Minibinder design against the DNA repair protein RecO

The target is RecO from Eubacteriales, possibly a single domain of it: MPYVKARGIVVREVKVGDYDKILTVVTEEFGKISVSARGVRRGGNRYSAGTQIFSYCDWVLYKGKNTYVLNSCEIISSFYEIRQDMTLLAYAAHMLRLLNDATYENQPAKDLITVFLYALRALLNKRRTPSLVARAFALKTIQMMGFVPHVSGCCVCGTKEINDIYFNFRHCGFVCEKCNTTPDDALRVKTGAAKAIIYVLCAEPAKVFDFELAPEVLKNFEDIVDRYVDDRLEKEYSKMDFLQEI

Starting minibinder: MIKFRLITAEEYYEYLEELEDDEGNYLFLVFVATEEEAEKLVKEYRDKGFKAEYEKLKDDYEVRVLLPI

The predicted pose of the binder on its target:
Amino acid sequence: MPYVKARGIVVREVKVGDYDKILTVVTEEFGKISVSARGVRRGGNRYSAGTQIFSYCDWVLYKGKNTYVLNSCEIISSFYEIRQDMTLLAYAAHMLRLLNDATYENQPAKDLITVFLYALRALLNKRRTPSLVARAFALKTIQMMGFVPHVSGCCVCGTKEINDIYFNFRHCGFVCEKCNTTPDDALRVKTGAAKAIIYVLCAEPAKVFDFELAPEVLKNFEDIVDRYVDDRLEKEYSKMDFLQEI
Amino acid sequence: MIKFRLITAEEYYEYLEELEDDEGNYLFLVFVATEEEAEKLVKEYRDKGFKAEYEKLKDDYEVRVLLPI
Repeated sequence: MPYVKARGIVVREVKVGDYDKILTVVTEEFGKISVSARGVRRGGNRYSAGTQIFSYCDWVLYKGKNTYVLNSCEIISSFYEIRQDMTLLAYAAHMLRLLNDATYENQPAKDLITVFLYALRALLNKRRTPSLVARAFALKTIQMMGFVPHVSGCCVCGTKEINDIYFNFRHCGFVCEKCNTTPDDALRVKTGAAKAIIYVLCAEPAKVFDFELAPEVLKNFEDIVDRYVDDRLEKEYSKMDFLQEI
Repeated sequence: MIKFRLITAEEYYEYLEELEDDEGNYLFLVFVATEEEAEKLVKEYRDKGFKAEYEKLKDDYEVRVLLPI
């Protein structure tokens, strides 16, 4: 075949010369790929909008040795409205960085892309708390990377009947009060936060963001998710509040 | 002493599916800290014509709302 088809979202773009770009595209079919997009920075080029960060497109590509070459793209969703709100843009950019870091070549990514697209739609829904959306996305992403926390019973003794729930960051899951012998390794989990964690882990991609948390429950959920994600990735992805640095 | 029974993610998902109706509505969950918050929220959704209820948990309250897509 002279070309291949893919569906995916632009996670990175780099300008090359006067008129060209190199894109990083996370695709449903081929995972993360590099795409050479010639002429797309010329005024009036019909692919200029589709070759921007956040654009979710159907792609027609020629496969080269190490890079794909753009033949055409058709925009499914551009998410242009996110760029008009600095707070939403900051959260969306943070989630996009995580999507980029969580995907690899030859590792199909349809479910994670679907979760990301629903996360962006949740951000655009003015009734959603953006910081919750970002943490739910981070938790779902780390699950899909294979770092599934143990939440079906105590990690140590296996009991499902727990008076006070702790999330233990060494055991990577829930522990009961009797087994919480190293409190520096753990945080107490409010019952609502525990249910929210379980909900995110079990939810279909389209339903991940169909919940909300009042501030006290949200704080507890965020503290647990932020530390868990940072520990698993050995990076500081939890600094989503860096907006105040400006 | 009130205890919380942990369930598997699969068991919780099955429970949530039983709460969704067959009429094209989806389940929306809200976890709030106080009964006053839960009661206010349930009243607000019911005043808008939606089915809503809440359940007391050990630390907080689970509000369940059926919303149209």

All structures and binding outcomes here are model predictions, and none has been measured.

Variant 1. The F31I, D59E, D60G mutant is expected to bind far less avidly than the baseline, the best design so far (here, the starting one). In the baseline, binder Phe31 lies on the first strand, against target Gly192, Lys195 and Leu213. Binder Asp59, in a loop, forms a salt bridge with target Arg188, while Asp60 hydrogen-bonds to the target backbone at Gly192. The variant has no reliable pose, and the swaps cannot be judged separately.

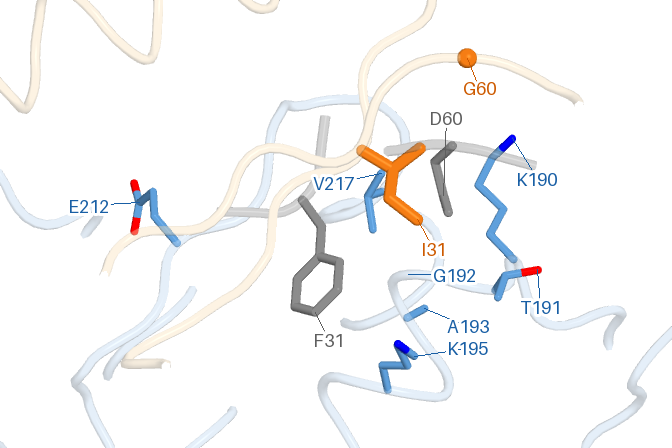
F31I and D60G overlaid on the baseline pose near target Thr191, Gly192 and Lys195, with old side chains gray, new ones orange and target residues blue. In every panel, a dashed line is a polar contact in that particular model; the description keeps to bonds found in a majority of the models.

Variant 2. With Y13N, L29E and D60E, the binder is a much weaker predicted hit than the baseline. Tyr13, on the binder's first helix, had touched target Cys202 and Glu204, and strand residue Leu29 had rested on target Tyr199. Glutamate at 29 puts a charge at that hydrophobic contact, a plausible cost, but the model cannot place this variant and any swap could be responsible.

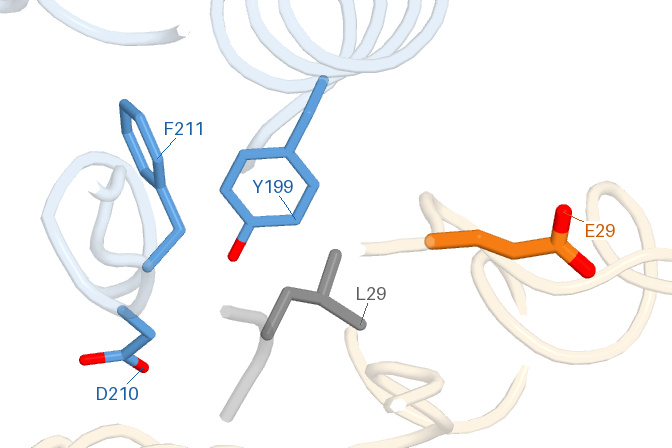
L29E overlaid on the baseline pose, beside target Tyr199, Asp210 and Phe211.

Variant 3. E62D is predicted to reduce affinity sharply from the baseline. Glu62, on the binder's third strand, forms a salt bridge with target Lys195. Aspartate is one carbon shorter, yet it keeps that bridge, and the shifts elsewhere are small. The contacts do not explain so large a drop.

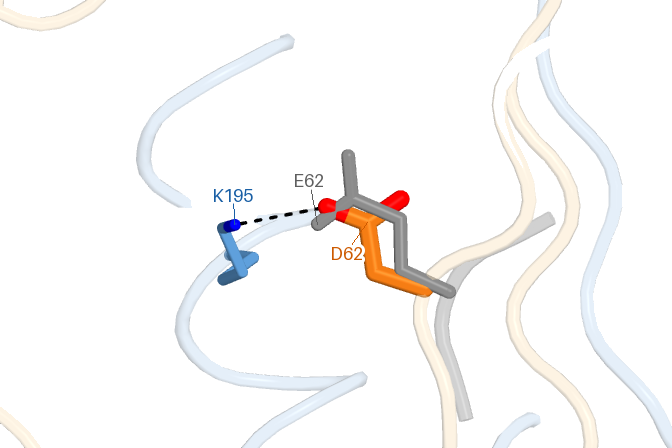
E62D with target Lys195.

Variant 4. The F4V, L29K, D60W mutant is expected to bind much less avidly than the baseline. Phe4, in the binder's opening loop, had nestled against target Ile165, Thr191 and Lys195. Valine offers less surface there, lysine brings charge to the binder's contact with target Tyr199, and tryptophan replaces a small hydrogen-bonding group with a bulky ring. Each could hurt, and no dependable pose emerges.

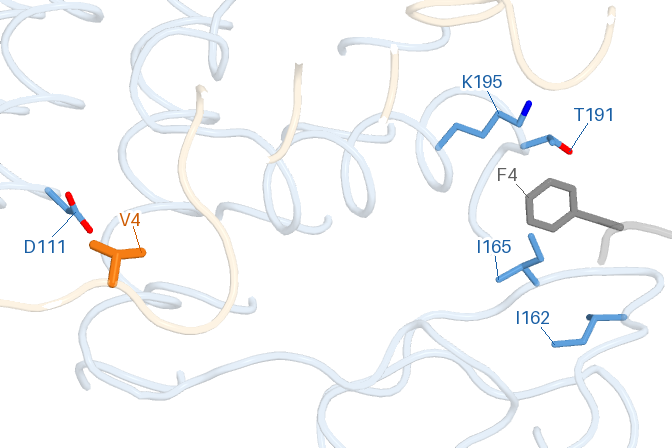
F4V overlaid on the baseline pose, among target Ile162, Ile165, Thr191 and Lys195.

Variant 5. F4L alone makes a weaker predicted hit than the baseline. Binder Leu4 keeps the backbone hydrogen bond with target Ile162 and the packing against Ile165 and Thr191, but no longer reaches Lys195. Binder Glu17 also comes near the like-charged target Glu204. The likely lesson is that phenylalanine's ring spans this patch more fully than smaller aliphatic side chains can.

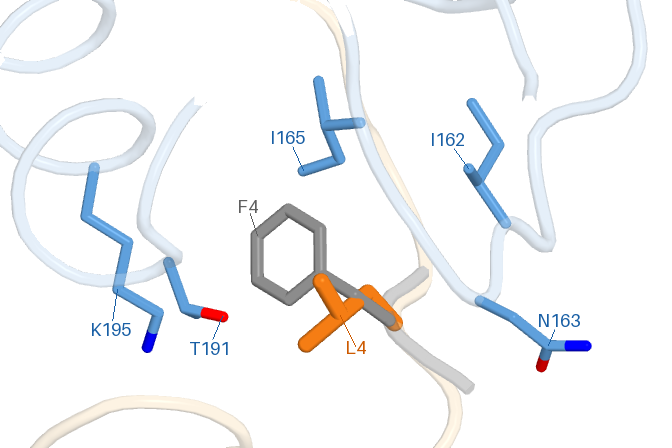
F4L among target Ile162, Ile165, Thr191 and Lys195.

Variant 6. V30L is predicted to preserve roughly the baseline's affinity. At this position on the binder's first strand, valine and leucine both touch target Glu212. The extra carbon finds no new partner, which suggests some room here but little to gain from it. The baseline keeps Val30.

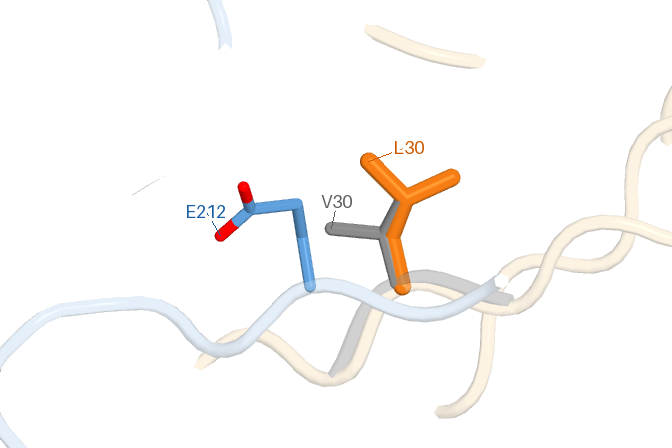
V30L beside target Glu212.

Variant 7. The E20K mutant is expected to bind far less avidly than the baseline. Binder loop residue Glu20 had formed a salt bridge with target Lys207, and the swap sets two positive charges side by side. Binder Leu29 also loses its packing on target Tyr199 and its backbone hydrogen bond with Asp210. The repulsion may therefore loosen the nearby strand pairing too.

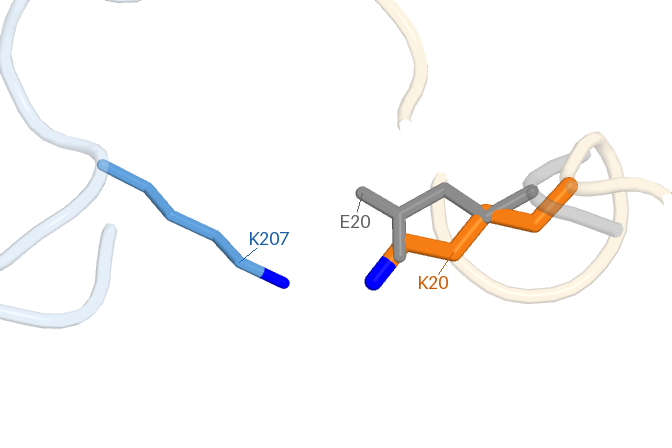
E20K beside target Lys207.

Variant 8. Carrying L6N, A9P and L29P, the binder is a far weaker predicted hit than the baseline. Its loop residue Leu6 had sat among target Ser152, Gly153, Ile162 and Phe174, a partly hydrophobic site that probably suits asparagine poorly. Proline, which lacks a backbone NH, could disturb both the binder helix at Ala9, next to target Cys202, and the strand at Leu29. With no trustworthy pose, these remain guesses.

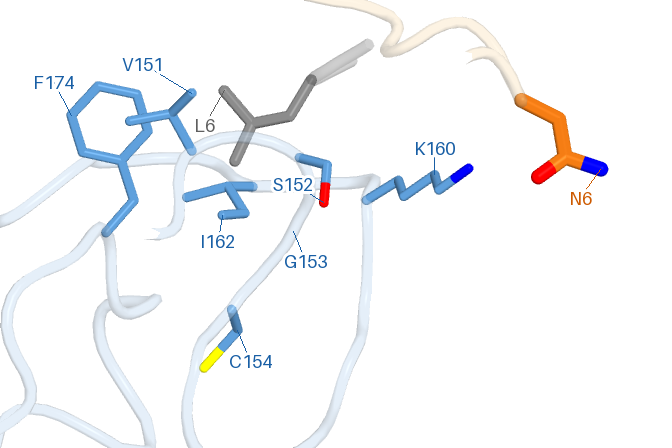
L6N overlaid on the baseline pose, near target Ser152, Gly153, Ile162 and Phe174.

Variant 9. Y13K is predicted to enhance affinity over the baseline. Binder Tyr13 had simply leaned on target Cys202 and Glu204. Lysine keeps the Cys202 contact and forms a salt bridge with Glu204, so complementary charge is a reasonable explanation. Binder Phe31 also picks up target Ala196, and hydrogen bonds rearrange around target Thr191. Y13K joins the baseline.

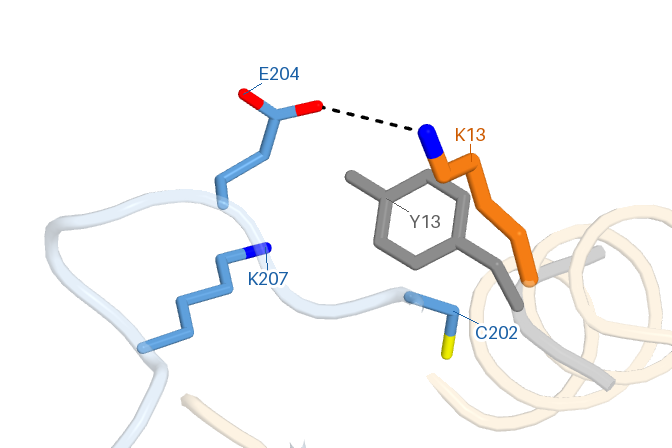
Y13K with target Cys202, Glu204 and Lys207.

Variant 10. The I7M, Y26F, L57I mutant is expected to bind more avidly than the baseline. Binder loop position 7 only grazes the target, before and after, and strand residue Phe26 touches target Asp210 as tyrosine did. Ile57, on the binder's second strand, still packs against target Thr191 and Lys195 and adds a hydrogen bond from its backbone to Thr191. Binder Glu11 gains a salt bridge with target Lys160, while Lys13 loses its bridge to Glu204, which is thus apparently dispensable. No single swap can be credited, and all three enter the baseline.

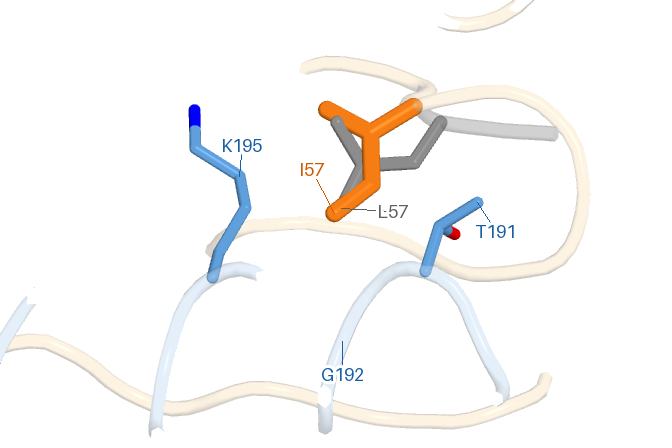
L57I with target Thr191, Gly192 and Lys195.

Variant 11. With L29I, I57Q and D59N, the binder is a much weaker predicted hit than the baseline. Isoleucine changes the shape presented to target Tyr199, and glutamine makes the packing against target Thr191 and Lys195 more polar. Asparagine removes the charge that paired with target Arg188. The model finds no convincing pose, leaving each swap's share unknown.

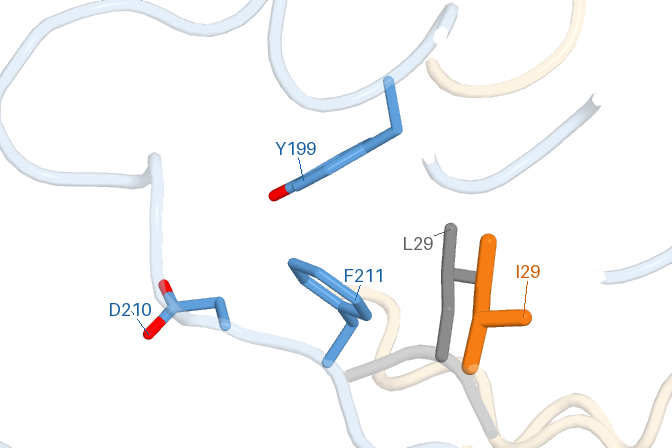
L29I near target Tyr199, Asp210 and Phe211.

Variant 12. L6T, F28M and D59E together are predicted to reduce affinity greatly from the baseline. Binder Thr6 gains a hydrogen bond to the backbone of target Ser152 but loses Gly153 and Ile162. On the binder's first strand, Phe28 had covered target Arg128, Asp210, Phe211 and Glu212, whereas methionine keeps only Arg128. Binder Glu59 stays on target Thr191 but loses the Arg188 salt bridge despite retaining its charge. These combined losses probably outweigh the new hydrogen bond.

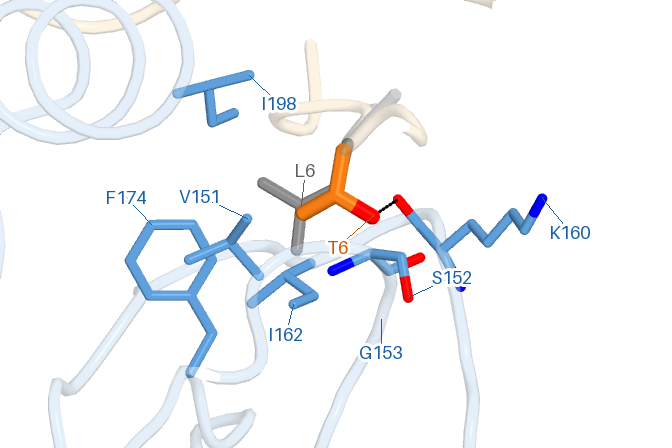
L6T among target Ser152, Gly153, Ile162 and Phe174.

Variant 13. The K13A, L16Y, F31E mutant is expected to bind far less avidly than the baseline. Binder Lys13 by now has no consistent target partner, while Leu16, on the same helix, rests on target Tyr199. Glutamate at 31 puts a charge where a ring had packed against target Gly192, Lys195, Ala196 and Leu213. That seems the likeliest problem, though the swaps are untested individually here and the pose is unresolved.

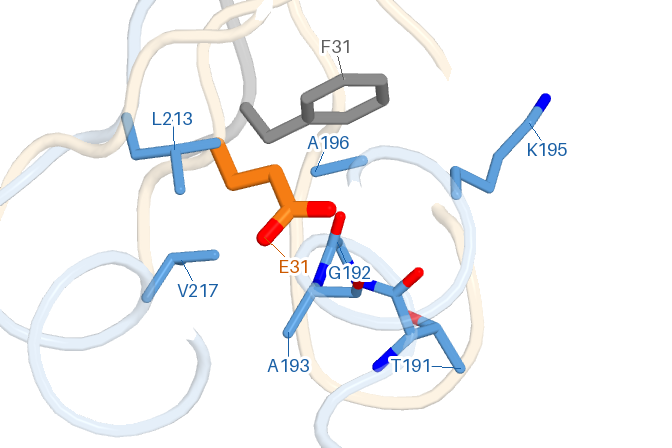
F31E overlaid on the baseline pose, near target Gly192, Lys195, Ala196 and Leu213.

Variant 14. L29P by itself makes a far weaker predicted hit than the baseline. Binder Leu29 had packed on target Tyr199 and formed backbone hydrogen bonds with Asp210 and Glu212. Proline keeps the Glu212 bond and touches Phe211, but loses Tyr199 and the Asp210 bond, as its missing NH would suggest. Both backbone and side chain seem to matter here, and this swap could alone account for variant 8.

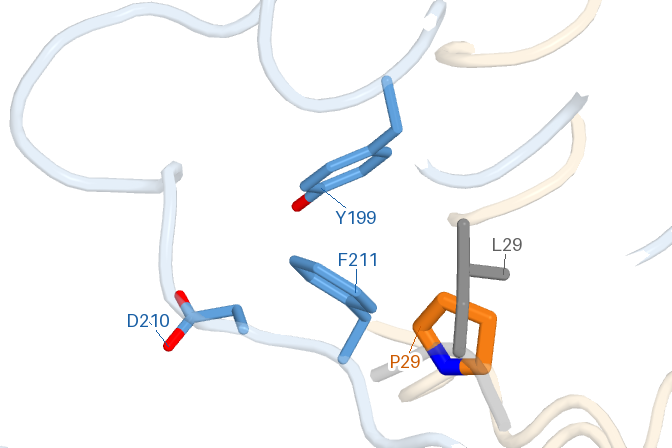
L29P beside target Tyr199, Asp210 and Phe211.

Variant 15. F31S is predicted to cut affinity far below the baseline's, and it leaves no credible pose. Binder Phe31 had combined packing on target Gly192, Lys195, Ala196 and Leu213 with backbone hydrogen bonds to Glu212 and Ala214. Serine could in principle make those same bonds, so the missing ring is the probable cause. This also fits the variants carrying isoleucine or glutamate here.

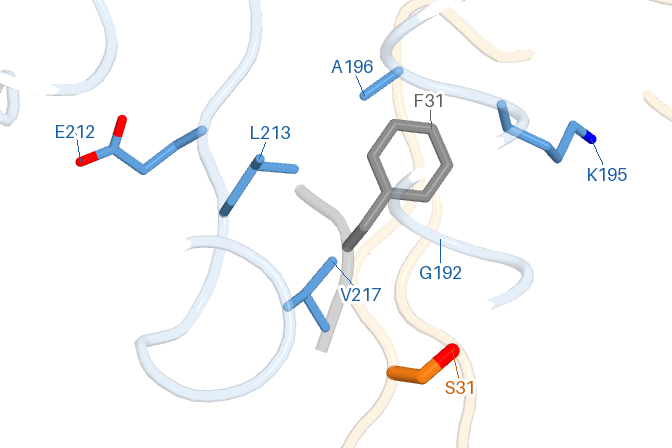
F31S overlaid on the baseline pose, near target Gly192, Lys195, Ala196 and Leu213.

Variant 16. The L6M, F28H, I57Y mutant is expected to bind much less avidly than the baseline. Methionine replaces the branched leucine that met target Ile162 and Phe174, and histidine offers a smaller, more polar ring to target Arg128 and Phe211. Tyrosine may crowd target Thr191 and Lys195. The model cannot settle on a placement, so the cause stays open.

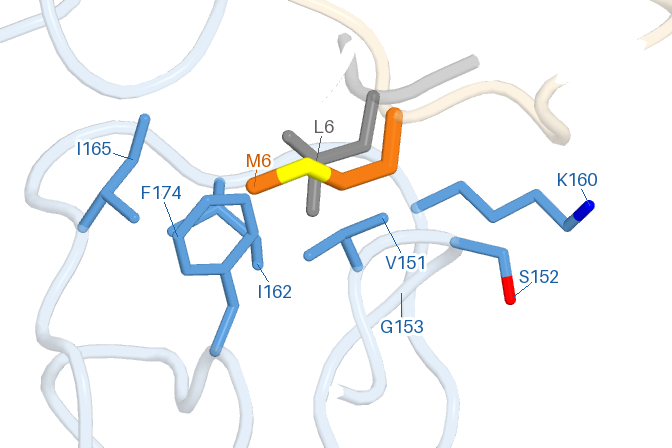
L6M near target Ser152, Ile162 and Phe174.

Variant 17. With Y12W, E20D and E37D, the binder is a far weaker predicted hit than the baseline. Binder Tyr12 had fitted against target Lys195, Ile198, Tyr199 and Cys202, where tryptophan may be too large. Aspartate at 20 has less reach toward target Lys207, and Glu37, on the binder's second helix, had only brushed target Ala214. No reliable pose is available to test these ideas.

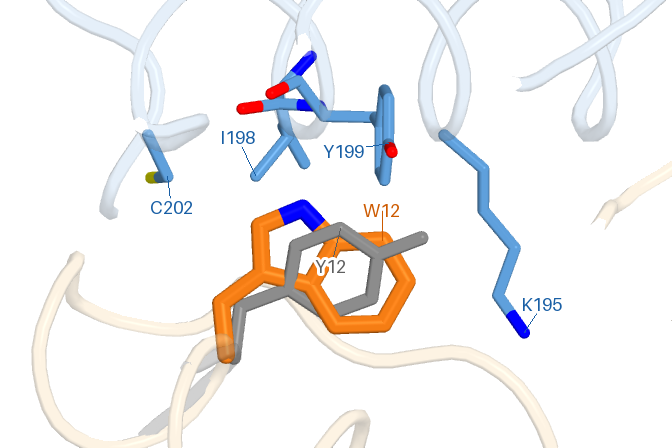
Y12W overlaid on the baseline pose, near target Lys195, Ile198, Tyr199 and Cys202.

The best design overall is variant 10, which carries I7M, Y13K, Y26F and L57I. It is predicted to bind better than the starting design, with a confidently modelled interface.

Final sequence: MIKFRLMTAEEYKEYLEELEDDEGNFLFLVFVATEEEAEKLVKEYRDKGFKAEYEKIKDDYEVRVLLPI

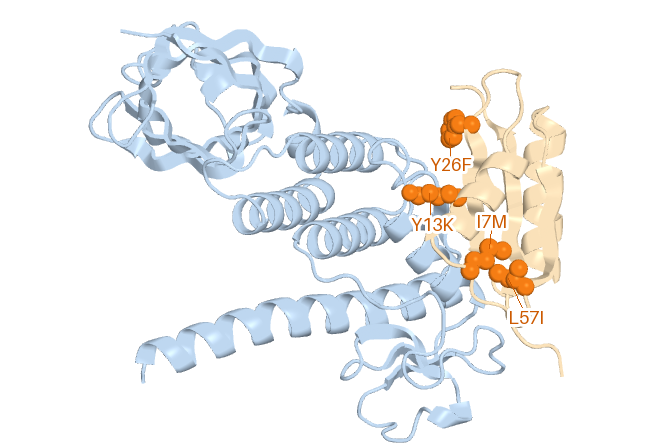
The final complex, with the target pale blue, the binder pale orange and side chains that differ from the start as orange spheres.

The predictions favor a binder that pairs backbone to backbone with RecO in two places: binder Leu29 and Phe31 along target Asp210 to Ala214, and binder Phe4 and Leu6 along target Lys160 to Ile162. Hydrophobic side chains fill in around these pairings. Single swaps support phenylalanine at binder positions 4 and 31 and leucine over proline at 29. Leu6, Tyr12 and Phe28 also pack extensively and look worth keeping, although they were changed only in combination.

Among the binder's charges, the predictions favor glutamate at 20 facing target Lys207, glutamate at 62 facing target Lys195, and, less certainly, aspartates at 59 and 60 near target Arg188 and Lys190. Lysine is preferred to tyrosine at 13, position 30 accepts valine or leucine, and Met7, Phe26 and Ile57 are supported as a group. The changes to avoid are proline in the pairing strand, smaller or polar replacements for the packed aromatic rings, and positive charge opposite target Lys207. Even a swap that keeps its charge and its salt bridge, as E62D does, can carry a large predicted cost.